# Mutating a minibinder against an Actinomycetota methyltransferase domain-containing protein

The target was a methyltransferase domain-containing protein from Actinomycetota.

Target sequence: MTDTAALPPRVLLERWDAQQTAYVAHRELRFQSMLDILRLGLRESFHVLDLACGPGSLSDRILRAFPQARVTAVDYDPVLLRLAGDVLAEYGDRATVVDTDLVRADWAEPLAGERIDAVVSSTALHWLSPSQLLRLYTALADLLPPGAVFLNADHLRYGPGNETLSALSDRHDAEVQRTAFGAGADTWDAWYELAVAQPGMPLLAAERERRFADRPPQPLAPLHFHLSALRTAGFAEVGTVWQYLDDYVVFARR

Starting binder: MDELERELQELLEIFLEWPYDYYFDNPEHHGSEEERLEEFDEQIEEFVEELEEVYEKRRRRRRR

Modelled complex:
């Protein structure tokens, strides 16, 4: 028997958000710190690039908080792109979803001619290798006009010599996961099983497997690597605007 | 040494120390020692190439 009951896209996004609380303590506060920077630092009408937008969680929050903002949301996972497209459709011309691979040298070609005032990313850039990160940051520095901002919310590894902090972070992560999964949050695999069971998804799931077949895990970069790489890429100001253990929002300004 | 060269040197030093632990002091990395060394060498080569591209790009921009 096939599952013929389709879930509304927003229900599937809500389950994604619930699942993500297993991996990001205080996820809504982390998002709010990013929204605060956009509010304080930009005009009312602005264009944000959401890098590796996933199912559109951060894009959705930006579009709700800023009625005059426009978001271009990019990702490479065709299952997540389909959900992002469905969720963000209510925003009409203020939301554009783009299928592009951040690891390719030409990843930004679909954005040619666009003025971008801010770049955001959440829980995604840790998938990139150190060389891919530096290449991405260099491309962003070229793409962005002076004064534009970059915000990256992610888990950043404590560097060598911080073994106590690393151990505390690991224990905290285990506690957060126990709480979230004990309360019924989907596991990563369970959420994808649910998503790929939806109408129209089997072909996208097969494409996802092809796209990611040769994407090995990458070393998690520490905060200092990200700050140094952004400065080396040409950002004039770098720092952090939020931290909870090894979870950060990194800030850079062109 | 100019500021750009200091930035590149600092970044390279951070890169060389941090991923080493991932490849050689990580119980979840399952490859042989030879395989892990090869992977680390590949990461070094890729990163150095990217550093050289960044240096040339920023040097040209500074000269203009």
């Amino acid at each position: 028997m096939t599952d013929t009951a389709a879930l509304p896209p927003r229900v599937l996004l809500e389950r994604w958000d619930a699942q993500q609380t297993a991996y990001v303590a205080h996820r809504e506060l982390r998002f709010q710190s990013m929204l605060d920077i956009l509010r304080l630092g930009l005009r009312e009408s602005f264009h944000v690039l959401d890098l590796a937008c996933g199912p559109g969680s951060l894009s959705d929050r930006i579009l709700r908080a800023f009625p005059q903002a426009r978001v271009t949301a990019v990702d490479y996972d065709p299952v997540l792109l389909r959900l992002a497209g469905d969720v963000l459709a209510e925003y009409g011309d203020r939301a554009t979803v783009v299928d592009t691979d951040l690891v390719r040298a030409d990843w930004a070609e679909p954005l040619a001619g666009e003025r971008i005032d801010a770049v955001v990313s959440s829980t995604a850039l840790h998938w990139l290798s150190p060389s891919q990160l530096l290449r991405l940051y260099t491309a962003l520095a070229d793409l962005l006009p002076p004064g534009a901002v970059f915000l990256n919310a992610d888990h950043l590894r404590y560097g060598p010599g911080n073994e106590t902090l690393s151990a505390l972070s690991d224990r905290h992560d285990a506690e957060v996961q126990r709480t979230a999964f004990g309360a019924g949050a989907d596991t990563w695999d369970a959420w994808y099983e649910l998503a790929v069971a939806q109408p129209g998804m089997p072909l996208l799931a097969a494409e996802r497997e092809r796209r990611f077949a040769d994407r090995p895990p990458q070393p998690l970069a520490p905060l200092h690597f990200h700050l140094s790489a952004l400065r080396t890429a040409g950002f004039a100001e770098v720092g952090t605007v939020w931290q909870y253990l090894d979870d950060y929002v990194v800030f850079a300004r062109r | 040494m100019d500021e750009l060269e200091r930035e590149l040197q600092e970044l390279l030093e951070i890169f060389l120390e941090w991923p080493y632990d991932y490849y050689f002091d990580n119980p979840e990395h399952h490859g042989s020692e030879e395989e892990r060394l090869e992977e680390f060498d590949e990461q070094i080569e890729e990163f150095v190439e990217e550093l050289e591209e960044v240096y040339e790009k920023r040097r040209r921009r500074r000269r203009r």

All structures and outcomes here were predicted by a model, and none was measured.

## Trial 1

E7S/R58H was computed to be unfavorable relative to the starting design. S7, in the binder's first helix, gained a hydrogen bond to target T232. In the second helix, R58 had hydrogen-bonded to the target backbone at R231 and T232, whereas the shorter histidine only grazed that region. The lost bonds may have outweighed the new one, and the start remained the running best.

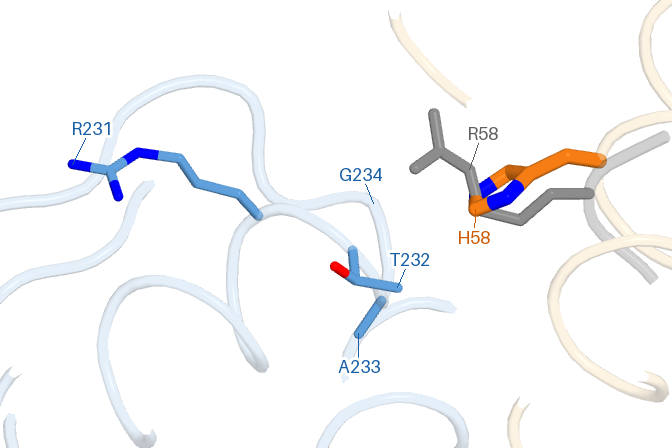
R58H near target R231, T232 and G234, with the old side chain gray, the new one orange and target residues blue. Throughout, dashed lines are the polar contacts of just the one model drawn; the text goes by what most predictions agree on, which may be fewer bonds.

## Trial 2

E46I/F47N was computed to be strongly unfavorable, and the binder could not be placed reliably. E46 had only brushed target S131, but F47 had rested against target P130, S131, L134 and F225. Putting a small polar amide on this mostly nonpolar patch was the likelier cause.

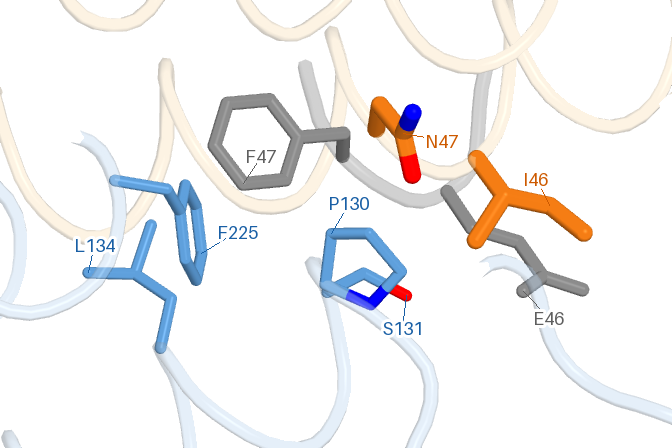
F47N and E46I near target P130, S131, L134 and F225.

## Trial 3

W18M/E46D was computed to be favorable and became the running best. Methionine kept tryptophan's contacts with target P130, P219, A221 and P222 but gave up L220 and F225, while D46 still only brushed target S131. Binder Y23 and Q43 both gained contact with target P219. A flexible nonpolar side chain may have let the binder settle against this proline-rich loop, though neither mutation was tested alone.

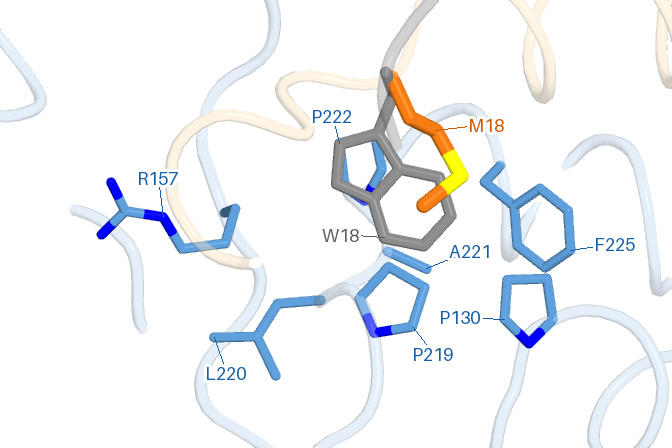
W18M near target P130, P219, A221, P222 and F225.

## Trial 4

For L11A/N26G, the computed result was very unfavorable. Binder L11 had nestled among target L134, F225, S228, A229 and T232, and alanine barely reached the site. Binder N26, in the loop, had little contact to lose, so the emptied hydrophobic site probably mattered more.

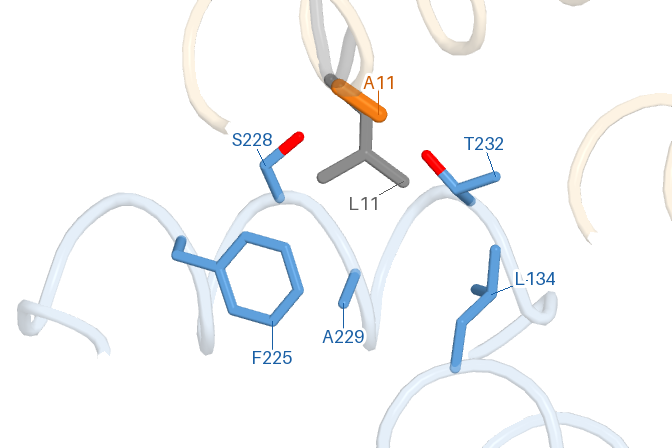
L11A among target L134, F225, S228, A229 and T232.

## Trial 5

I14T/N26S/E50Y was computed to be highly unfavorable. T14 still met target H224 and F225, Y50 still met target L134 and R135, and S26 lost only a faint contact. Binder D46 gained a salt bridge to target R135, while binder L51 and V54 lost contact with target L134 and T138, respectively. These modest shifts did not clearly explain so large a setback.

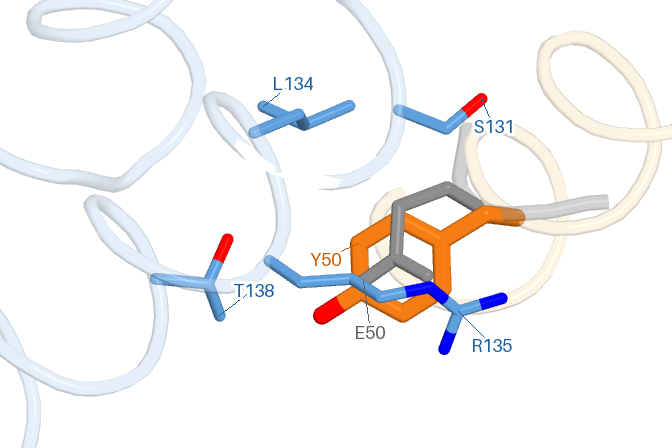
E50Y near target S131, L134, R135 and T138.

## Trial 6

M18D/Y22R/K57Y was computed to be severely unfavorable, with no dependable binding position. Aspartate brought charge to the target prolines that M18 had covered. Arginine replaced a ring lying against target R157 and L220, risking repulsion, and tyrosine could not keep K57's salt bridge to target D142. Any of these could have contributed.

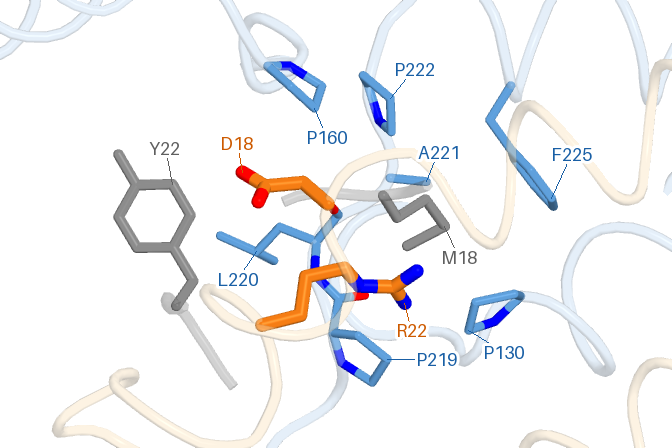
M18D and Y22R overlaid on the earlier pose, near target P130, P219, L220 and P222.

## Trial 7

The computed effect of I14R/H29L/K57Y was sharply unfavorable, and the placement was again uncertain. Binder H29 had made no stable contact. More plausible causes were a long charged side chain where I14 had met target H224 and F225, and the removal of the charge that paired with target D142.

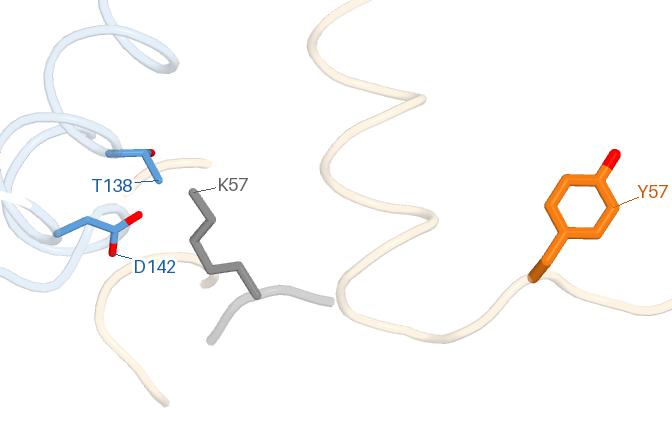
K57Y overlaid on the earlier pose, beside target T138 and D142.

## Trial 8

L11T/Q43W was computed to be unfavorable. T11 hydrogen-bonded to target S228 and T232 but lost leucine's contacts with target L134 and F225. W43 lay against target P130 and P219, without glutamine's hydrogen bond to target Q218. As with alanine, the result suggested that position 11 needed leucine's nonpolar reach, which polar bonds did not seem to replace.

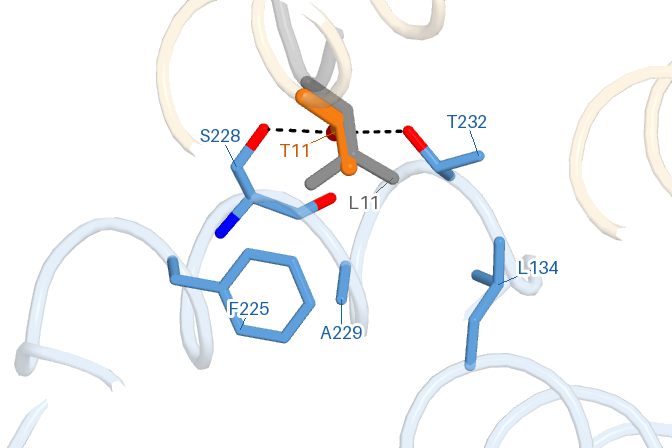
L11T among target L134, F225, S228, A229 and T232.

## Trial 9

M18E/F47I was computed to be deeply unfavorable and gave no trustworthy complex. Both original side chains had touched target P130, from opposite binder helices. Glutamate put charge at a nonpolar site, and isoleucine lacked the broad ring that had also reached target L134 and F225. Their effects could not be separated.

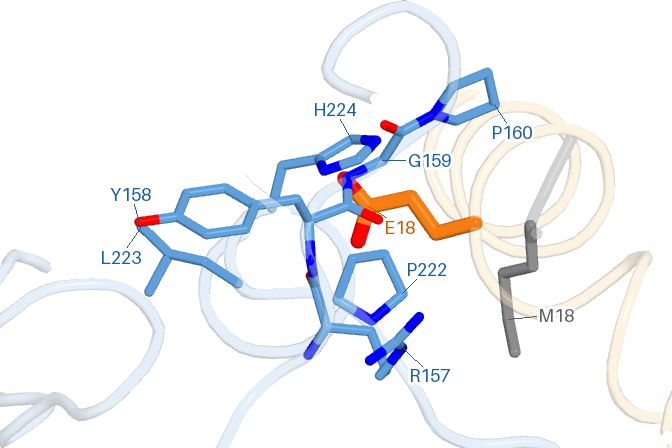
M18E overlaid on the earlier pose, near target R157, P160, P222 and H224.

## Trial 10

The pair Y23E/H29A was computed to be unfavorable. Binder Y23 had leaned on target Q218 and P219, whereas glutamate found no lasting partner. A29 gained contact with target P217, but binder R58 lost its bond to the backbone of target R231. The losses may have outweighed that small gain.

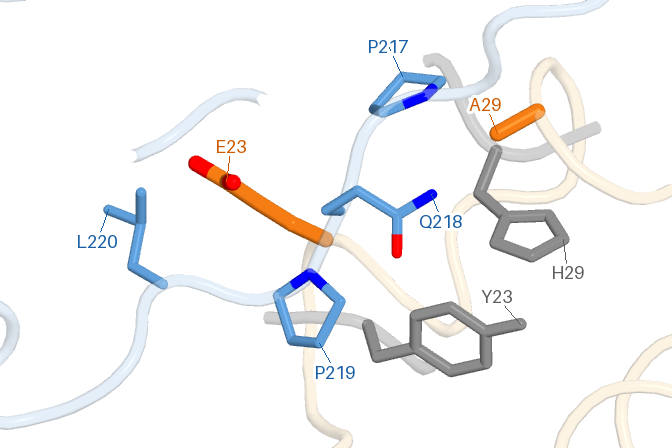
Y23E and H29A near target P217, Q218 and P219.

## Trial 11

P19N/Y23I was computed to be roughly neutral, leaving the running best unchanged. Binder position 19 stayed marginal, and I23 lost tyrosine's contacts with target Q218 and P219. The ring therefore appeared dispensable here, unless removing the helical proline compensated, so its loss alone might not explain the previous trial.

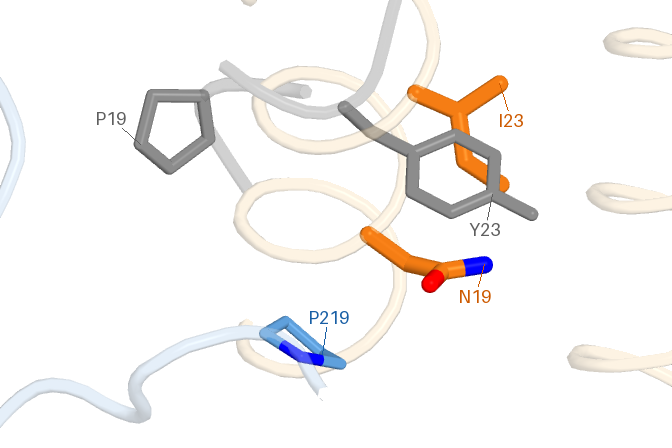
Y23I and P19N near target P219, with the old binder overlaid on the new pose.

## Trial 12

L11F/F47W/R61Y was computed to be strongly unfavorable, leaving the binder's position unresolved. L11 and F47 had shared target L134 and F225, so enlarging both may have crowded that patch. Tyrosine also removed the charge behind R61's salt bridge to target D142.

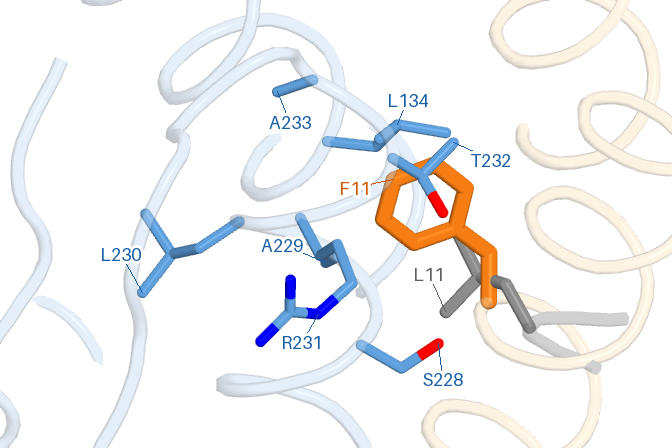
L11F overlaid on the earlier pose, near target L134, S228, A229 and T232.

## Trial 13

For M18D/Y22K/R61K, the computed outcome was very unfavorable, with no reliable placement. K61 kept a positive charge that could in principle pair with target D142. That pointed toward the other mutations: an acid where M18 had met the target's prolines, and a positive charge where Y22 had met target R157.

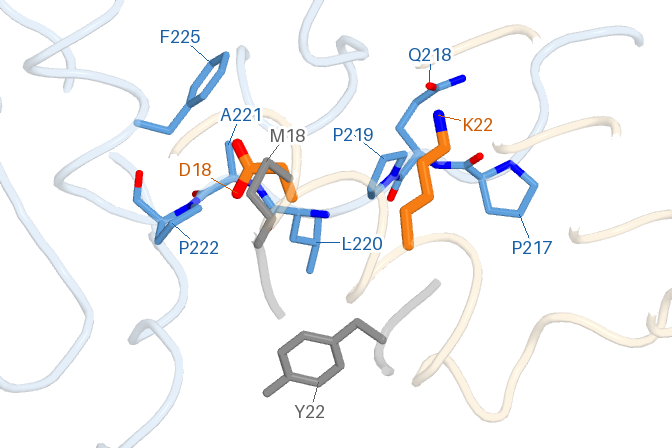
M18D and Y22K overlaid on the earlier pose, near target P219, L220, A221 and P222.

## Trial 14

I14V/F15R/Y23R was computed to be highly unfavorable, and the binder shifted on the target. V14 still touched target H224 and F225, and R15 still touched target P130, but R23 made no persistent contact. Since tyrosine 23 had once been replaced without cost, the charge replacing F15 was a reasonable, though unproven, suspect.

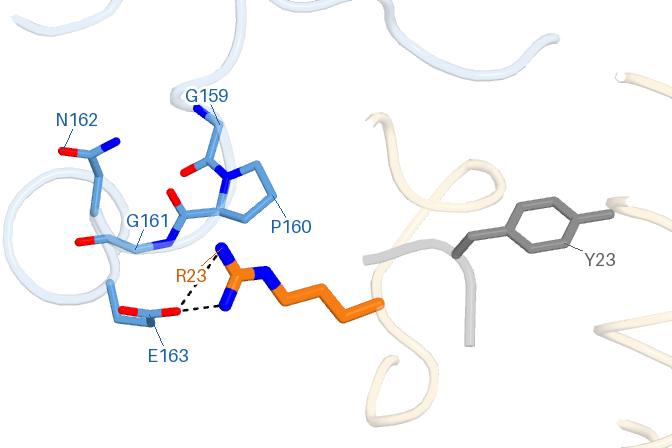
Y23R near target G159 to E163, with the old binder overlaid on the new pose.

## Trial 15

E10L/I14F/Y23K was computed to be unfavorable. Binder position 10 remained peripheral, F14 added target S228 to isoleucine's contacts, and binder F15 gained target F225. K23 lost tyrosine's hold on target Q218 and P219. Charge at position 23 may have been costly, but the contacts did not settle the cause.

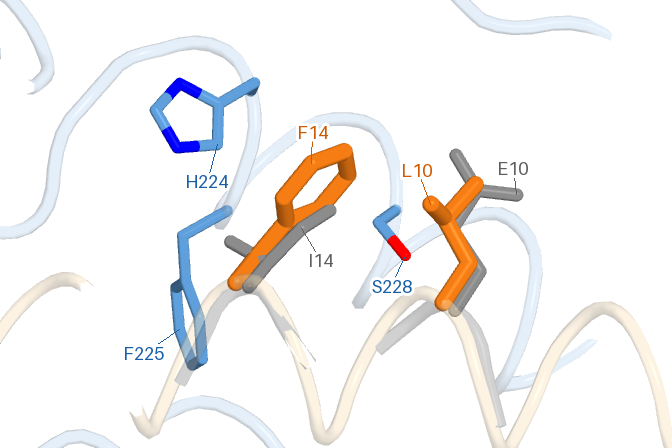
I14F and E10L near target H224, F225 and S228.

## Trial 16

Together, Y22W/V54W was computed to be severely unfavorable. W22 spread along target P217 to L220 but left R157. W54 hydrogen-bonded to the backbone of target T232 but lost valine's contacts with target L134 and T138. Binder E7, L8 and K57 also lost contacts, suggesting that the added bulk pried the helices away.

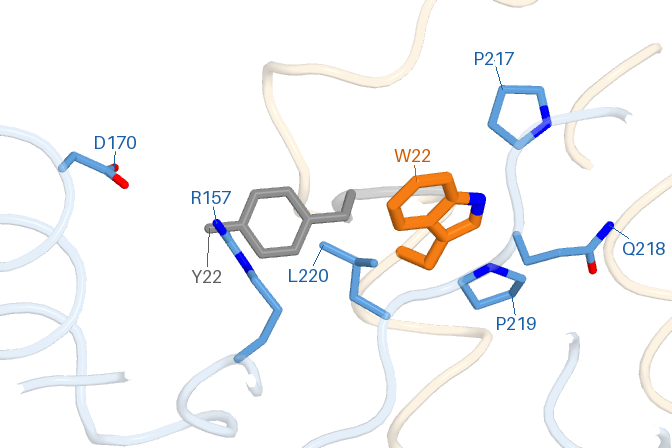
Y22W near target R157 and P217 to L220.

## Trial 17

E7L/P19V/L51M was computed to be favorable and became the running best. L7 lay against target R231 and T232, replacing a hydrogen bond to T232 with nonpolar contact. V19 and M51 touched the target only lightly, and binder D21 gained a salt bridge to target R157. Leucine's fit or a more regular helix without proline may have helped, but no mutation was isolated.

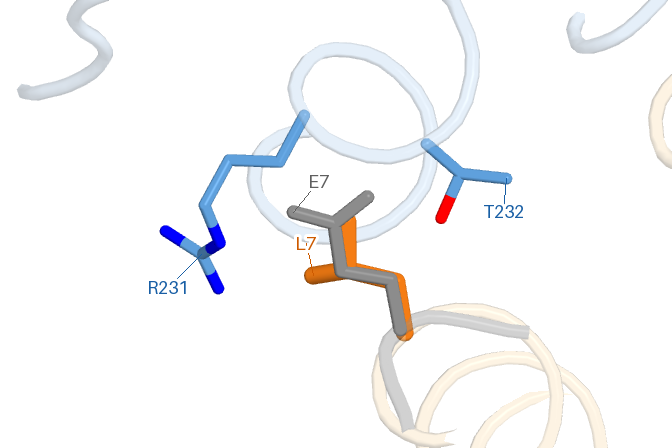
E7L beside target R231 and T232.

## Trial 18

E10K/K57F/R58Q was computed to be strongly unfavorable and produced no credible pose. Binder K57 had paired with target D142, and binder R58 had bonded to the target backbone at R231 and T232. Replacing both probably loosened this end of the helix, while K10 may have been repelled by target R231.

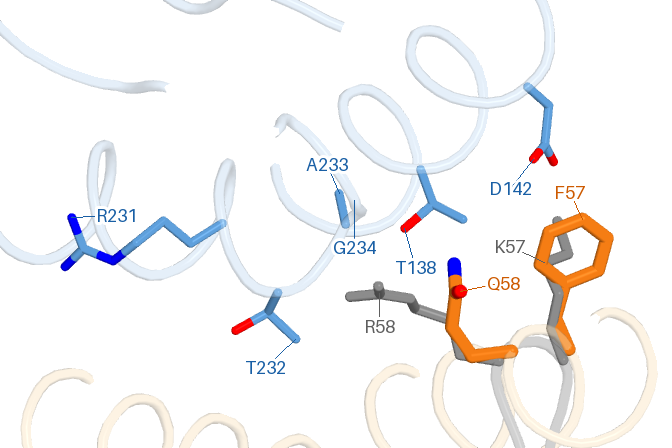
R58Q and K57F overlaid on the earlier pose, near target T138, D142, R231 and T232.

## The overall best design

The best design came from trial 17 and carried E7L/W18M/P19V/E46D/L51M. It was computed to be far more favorable than the start, with a confidently modelled interface.

Final binder: MDELERLLQELLEIFLEMVYDYYFDNPEHHGSEEERLEEFDEQIEDFVEEMEEVYEKRRRRRRR

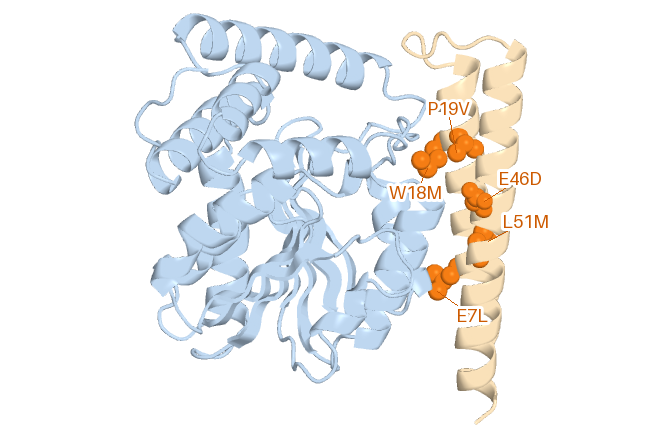
The final complex, with the target pale blue, the binder pale orange and side chains that differ from the start as orange spheres.

## What this target wants from a binder

The predictions favored a close-fitting nonpolar core, with binder L11 and F47 on target L134 and F225, flanked by I14, F15 and a compact V54. They favored methionine at binder position 18, against target P130 and the loop from P219 to P222, and leucine at position 7, beside target R231 and T232. Because mutations always came in groups, each preference remains an inference.

Around that core, the favored design kept Y22 on the target loop and held polar anchors: binder K57 and R61 to target D142, D21 to target R157, E50 to target R135, Q43 to target Q218, and R58 to the target backbone at R231 and T232.

The predictions argued against resizing binder positions 11 and 47, placing charge at 14, 15, 18, 22 or 23, adding tryptophan at both 22 and 54, and replacing K57 or R58. Extra hydrogen bonds did not appear to make up for lost nonpolar fit.